# Design review: a minibinder against a Streptomyces urease accessory protein

Target, a urease accessory protein from Streptomyces: MDQTVSGPVVRLDHPMGIVEVSGSGLPPVRIVRSPGTEPHPHIPVGTRDRALLTLTVDGAPARIAPGRGRLLRGSYRVDAFAGSTRYRLVPCSLDSSRFLRDGVPLGTFTSEGDGHVGSDGLTDAGAQPRDIAVGTALAAAFGTGGQPWWATALDAVAELIP

Starting binder: DALAAFRAFLDRFEEDIREDLADAAADDDADTEDDREERRQMLAFFEYLKRRYEEFKRERELRRRRQ

The two are predicted to dock like this:
């Protein structure tokens, strides 16, 4: 496998809160928002509330734990626990997020939340098909990248100039 | 009222900082140097904003008294 296994296929349904990743050689991964909840318009899967999200990896239940998304880039992390493996996707630039398996970097993902997901460095880091599928699903469900903490503050501070 | 809005923003910003710091402290992963630098910059900026608020408040009071 040079860069991807025939490329992951991503399905994103924002109104229904469904993200599915599949592909030849990839285990299916699914993230679903609880029915009847209103989607947050800027979160592709519609929420960061872990109580409202379910994650399955290759049909097996897994745990997903998004950060609440406040000021620090680390608060926009998303953790996933599948079997004994802990995955993390966390912003590392304006448009990309780094992906880790048990604290070890596996590469980066880029997603604008429209269902297209790019990746870099996964093959060189030895990412397995399951790692690729999980990382792609997290990137699709939550988007990647993060606005710097000061960008949120600038709108409020602009009103303070006499 | 711009002063009241500024104060409300500072209070909300401080609460968000406190919550982010608590989350970071509970996180199992070690901080990277980038994480530590981001935190330092954010805290320094908050201290700067507090000084600006006090200066803005003082300047407004001085202008009002001169009129």
């Amino acid at each position: 496998m040079d860069q991807t296994v025939s490329g992951p296929v991503v399905r994103l349904d924002h109104p229904m809160g469904i993200v599915e990743v599949s592909g030849s050689g990839l285990p299916p991964v699914r993230i679903v928002r609880s029915p009847g909840t209103e989607p947050h318009p800027h979160i592709p899967v519609g929420t960061r509330d872990r109580a409202l999200l379910t994650l399955t990896v290759d049909g097996a239940p897994a745990r997903i734990a998004p950060g609440r998304g406040r000021l620090l880039r680390g608060s926009y992390r998303v953790d996933a626990f599948a079997g004994s493996t802990r995955y993390r996707l966390v912003p590392c630039s304006l448009d990309s997020s780094r992906f880790l398996r048990d604290g070890v970097p596996l590469g980066t993902f880029t997603s604008e939340g429209d269902g297209h997901v790019g990746s870099d460095g996964l093959t060189d880091a030895g990412a397995q098909p399951r790692d690729i599928a999980v990382g792609t699903a997290l990137a699709a469900a939550f988007g990647t990248g993060g606005q710097p903490w000061w960008a949120t503050a600038l709108d409020a501070v602009a009103e303070l100039i006499p | 009222d711009a002063l009241a809005a500024f104060r409300a923003f500072l209070d909300r910003f401080e609460e968000d900082i406190r919550e982010d710091l608590a989350d970071a402290a509970a996180d199992d992963d070690a901080d990277t140097e980038d994480d530590r630098e981001e935190r330092r910059q954010m805290l320094a900026f908050f201290e700067y904003l507090k000084r600006r608020y006090e200066e803005f408040k003082r300047e407004r009071e001085l202008r009002r008294r001169r009129q």

All structures and binding outcomes here were computed predictions, not measurements.

## Step 1: F13→M/E38→V

The binder replacements F13→M/E38→V amounted to a large downgrade in predicted binding. Binder F13 had rested against target L71 and W149, while binder E38 had contacted target L72, R73 and W149 and hydrogen-bonded to the R73 backbone. The variant could not be placed reliably, so the cause stayed unclear. The starting design remained the baseline.

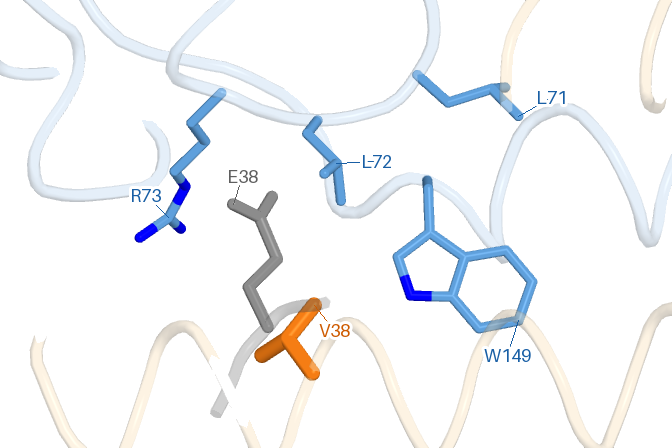
Binder E38→V near target L71, L72, R73 and W149, with the old side chain gray, the new one orange and target residues blue. Each close-up shows one of several predicted models, with close polar atoms joined by dashes; the text goes by what most predictions agree on, which may be fewer bonds.

## Step 2: D20→E/F45→W

The predictions put D20→E/F45→W far below the baseline. In the binder's first helix, D20 had formed a salt bridge with target R70 and hydrogen bonds to the target backbone at L71 and L72. In the second, F45 had leaned on target W149. No dependable complex emerged; glutamate may have been too long for those backbone bonds, or tryptophan too bulky.

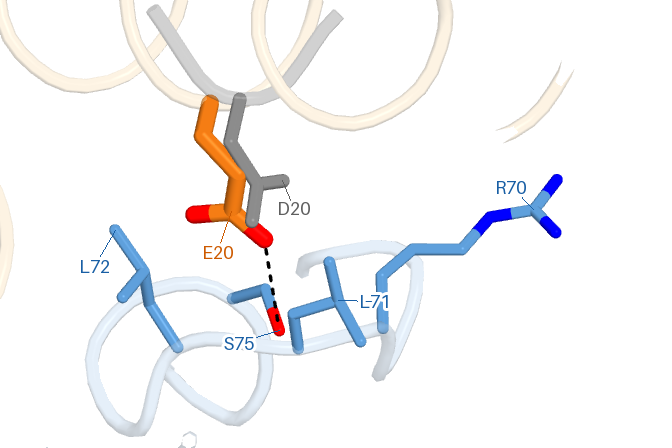
Binder D20→E beside target R70, L71, L72 and S75.

## Step 3: D29→E/M42→Q

Frankly, D29→E/M42→Q looked like a setback for predicted binding. Binder loop residue D29 had paired with target R86 and R88, and binder M42 had nestled against target L71, L72 and W149. Polar glutamine plausibly suited that hydrophobic patch less well, but the variant's placement was too uncertain to tell.

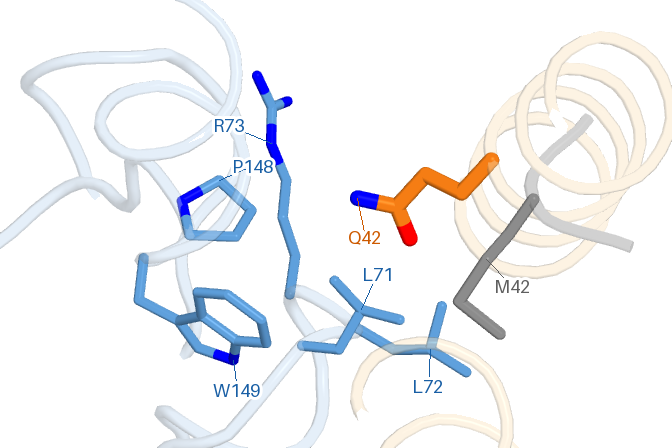
Binder M42→Q near target L71, L72 and W149.

## Step 4: E19→L/Q41→V

Applied to the baseline, E19→L/Q41→V favored predicted binding. Binder L19 gave up the salt bridge to target R70 but still lay against it, and binder D16 gained contact with that arginine. Binder V41 packed against target W149, which glutamine had only grazed. Added nonpolar contact may have outweighed the lost charge pair. Both replacements entered the baseline.

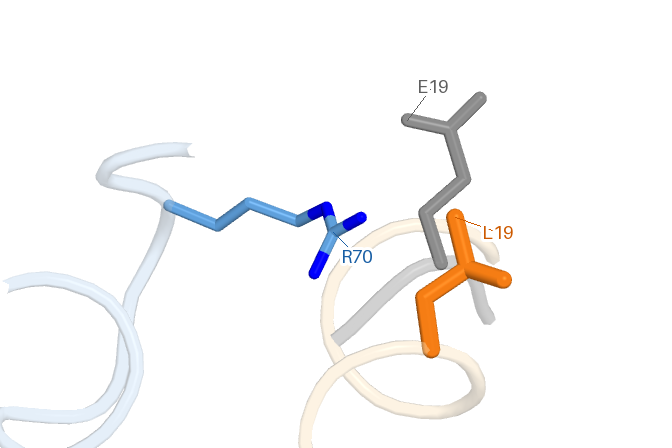
Binder E19→L beside target R70.

## Step 5: D20→M/M42→F

D20→M/M42→F was notable for severely impairing predicted binding, and it gave no trustworthy complex. Methionine could supply neither D20's charge pairing with target R70 nor its hydrogen bonds to the target backbone. A rigid ring at binder position 42 may also have fitted poorly against target L71, L72 and W149.

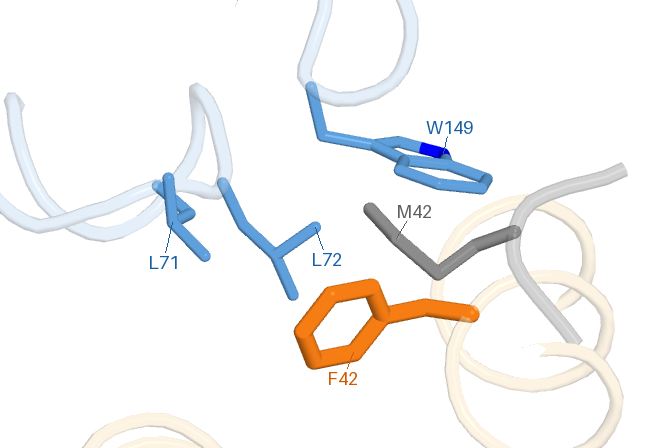
Binder M42→F near target L71, L72 and W149.

## Step 6: L19→E/L49→I

Against the baseline, L19→E/L49→I lost on predicted affinity. The restored binder E19 touched target R70 without recovering its original salt bridge, and binder I49 met target V157 as leucine had. The contacts did not explain the loss.

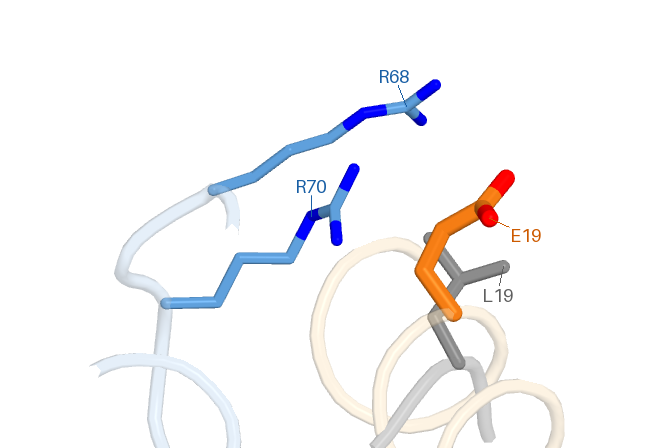
Binder L19→E beside target R68 and R70.

## Step 7: D29→E/E38→N

D29→E/E38→N was best read as a downgrade to modeled binding. Despite keeping its charge, binder E29 lost the salt bridges to target R86 and R88. Binder N38 only brushed target R73, without the backbone hydrogen bond. Binder F45 gained target W150, while binder M42 left target L71. Side-chain length may have mattered at either replaced position.

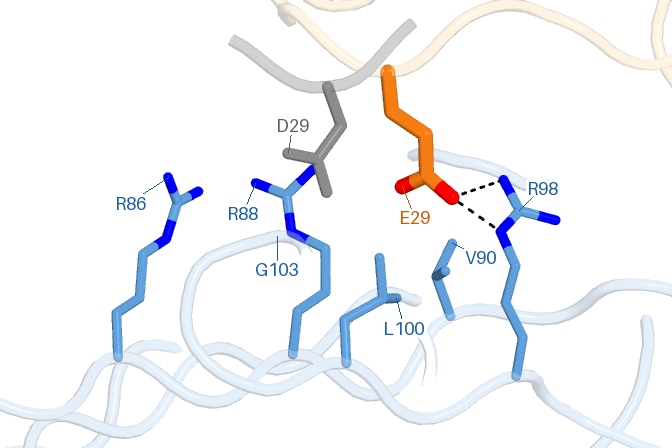
Binder D29→E near target R86, R88 and R98.

## Step 8: D35→I/E38→R

Modeling placed D35→I/E38→R far below the baseline, with no reliable bound arrangement. Both binder acids had engaged target R73, D35 through a salt bridge and E38 through packing and a backbone hydrogen bond. Removing them and adding a positive charge probably worked against this arginine-rich surface.

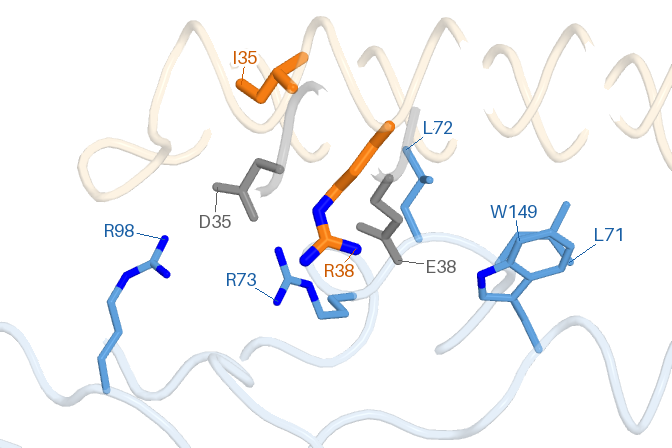
Binder D35→I/E38→R, overlaid on the earlier design's pose, near target L72, R73 and R98.

## Step 9: E38→N/F45→R

In plain terms, E38→N/F45→R looked like a move backward in the predictions. This time binder N38 kept the hydrogen bond to target R73's backbone, though it lost target L72. Binder R45 met target W150 in place of W149, A153 and L154. Binder F13 and M42 also lost target W149, suggesting a cost in hydrophobic packing that new contacts elsewhere did not repay.

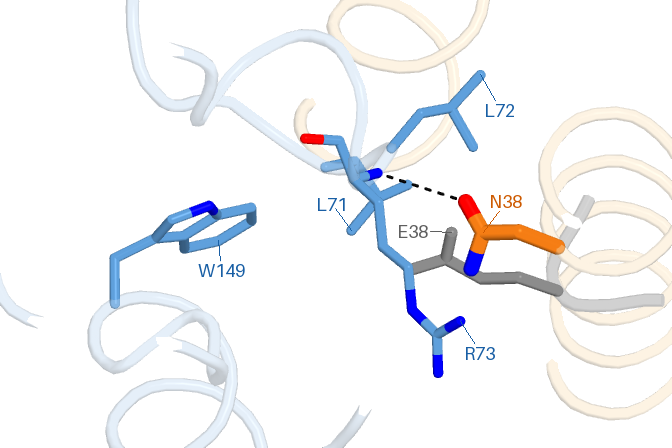
Binder E38→N near target L71, L72, R73 and W149.

## Step 10: D27→W/E38→M

Introduced into the baseline, D27→W/E38→M strongly disfavored predicted binding. In the binder loop, W27 traded a salt bridge with target R88 for packing against target L72, G74, S75 and R77. Binder M38 lost the bond to target R73's backbone, and binder D23 switched from target R70 to R77. The added bulk apparently could not make up for the lost polar interactions.

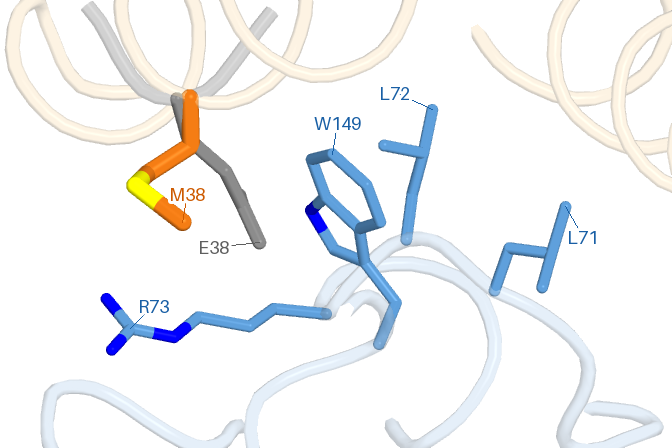
Binder E38→M near target L71, L72, R73 and W149.

## Step 11: I17→L/D23→E

I17→L/D23→E deserved a look because it improved predicted binding. On the binder's first helix, L17 settled against target L71, which isoleucine had scarcely reached. Binder E23 kept the salt bridge to target R70 and added one to target R77, probably through its longer reach. Either or both could have produced the gain, and both joined the baseline.

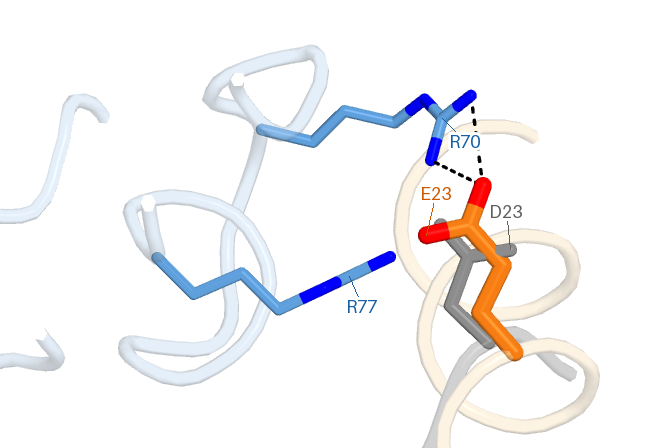
Binder D23→E beside target R70 and R77.

## Step 12: E23→F/E38→D

Compared with the baseline, E23→F/E38→D lost on computed affinity. Binder F23 lay against target G67, S75 and R77 but could not form salt bridges with R70 or R77. The shorter binder D38 kept the hydrogen bond to target R73's backbone while losing its packing against that residue. Either loss could have contributed, despite a new salt bridge between binder D27 and target R77.

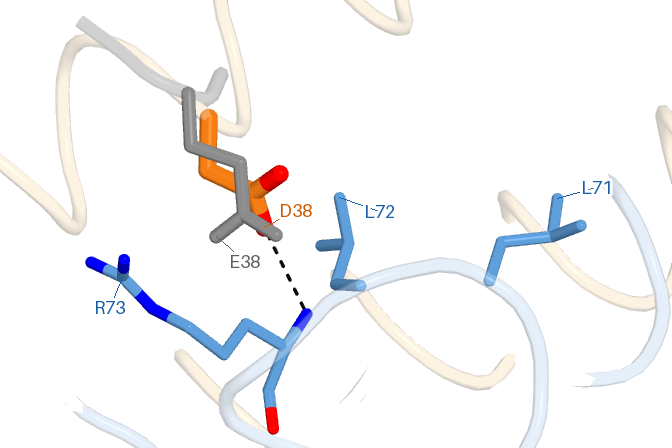
Binder E38→D beside target L71, L72 and R73.

## Step 13: F9→Y/E23→K

F9→Y/E23→K came out as a major downgrade to expected binding. Binder Y9 retained the ring contacts with target W149, A153 and V157 and added a hydrogen bond to target W150's backbone. Binder K23 lost the salt bridges and brought a positive charge close to target R77. Repulsion seemed the likelier cause, although tyrosine was never tested alone.

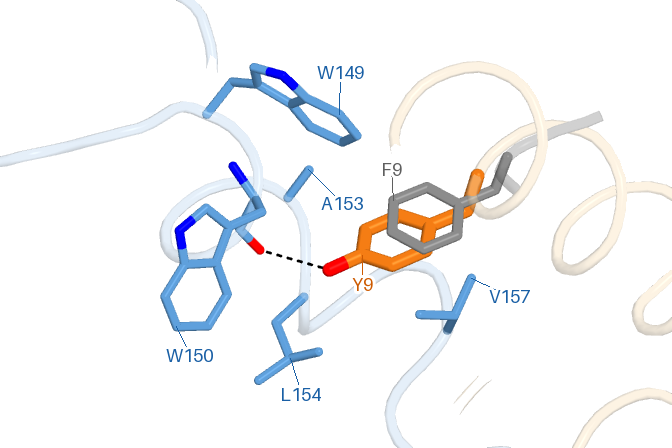
Binder F9→Y near target W149, W150, A153 and V157.

## Step 14: D20→A/E23→S

The calculations left D20→A/E23→S far below the baseline, without a credible docked structure. The replacements removed the binder acids that had paired with target R70 and R77, and alanine's side chain could not hydrogen-bond to the target backbone at L71 and L72. The first helix had probably lost its polar anchor.

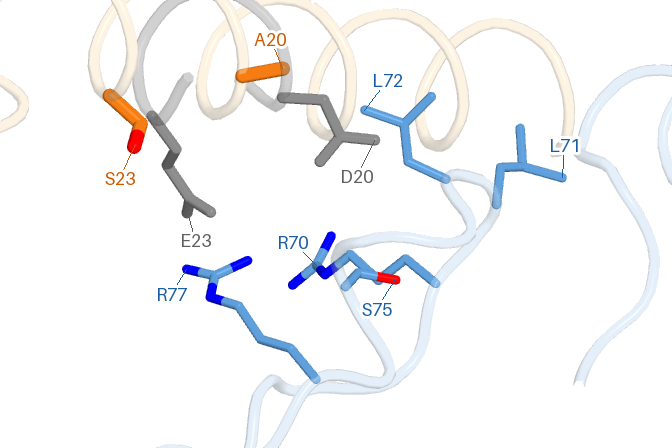
Binder D20→A/E23→S near target R70, L71, L72 and R77.

## Step 15: L17→A/E38→I

Honestly, L17→A/E38→I looked like a regression in predicted binding. The small binder A17 hardly reached target L71. Binder I38 still touched target R73 but could not hydrogen-bond to its backbone, and binder D35 lost its salt bridge to that arginine. Both thinner packing and lost polar contacts may have counted.

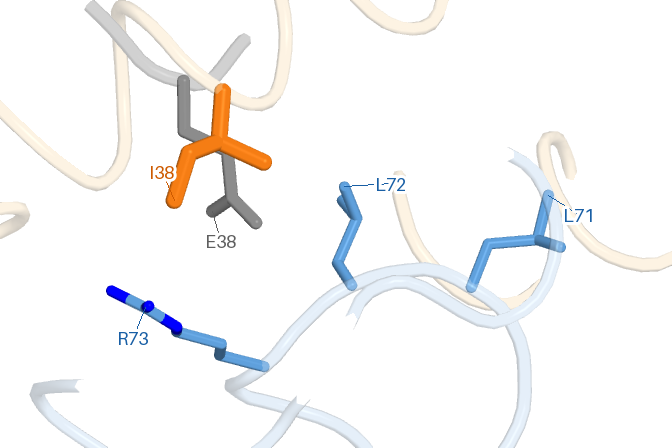
Binder E38→I beside target L71, L72 and R73.

## Step 16: D35→V/M42→Q

Applied to the baseline, D35→V/M42→Q heavily disfavored modeled binding. Binder V35 lost the salt bridges to target R73 and R98, whereas binder Q42 still contacted target L72. The lost charge was the more visible explanation, though glutamine's polarity may have hurt too. New first-helix contacts with target W149 and W150 did not compensate.

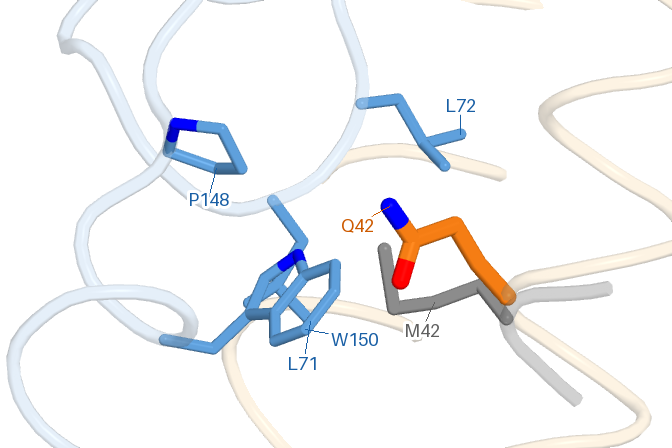
Binder M42→Q near target L71, L72, P148 and W150.

## The resulting design and what the target wants

The best design came from step 11 and carried I17→L/E19→L/D23→E/Q41→V. It was predicted to bind far better than the start, with a confidently modeled interface.

Final binder: DALAAFRAFLDRFEEDLRLDLAEAAADDDADTEDDREERRVMLAFFEYLKRRYEEFKRERELRRRRQ

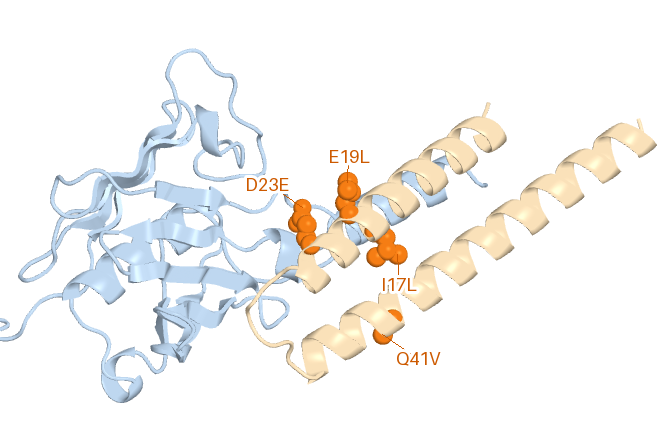
The final complex, with the target pale blue, the binder pale orange and side chains that differ from the start as orange spheres.

The predictions favored acids facing the target's arginines: binder D20 at target R70, E23 at R70 and R77, D27 at R88, D29 at R86 and R88, and D35 at R73 and R98. Binder D20 and E38 also hydrogen-bonded to the backbone of the target's L71–R73 loop. Every variant that replaced either fared worse, even with another acid, though replacements always came in pairs and individual roles remained inferences.

Around those acids, the predictions favored hydrophobic side chains: binder F13, L17 and M42 against target L71 or L72, binder L19 along target R70, and binder F6, F9 and F45 against the target's helical W149–V157 stretch. Binder V41 was retained, but its contact with target W149 did not persist in the final model.

The models argued against neutralizing the acids, putting positive charge at binder positions 23 or 38, shrinking L17, or making positions 42 and 45 polar. Extra contacts elsewhere did not rescue variants that gave up the salt bridges at binder positions 23 or 35.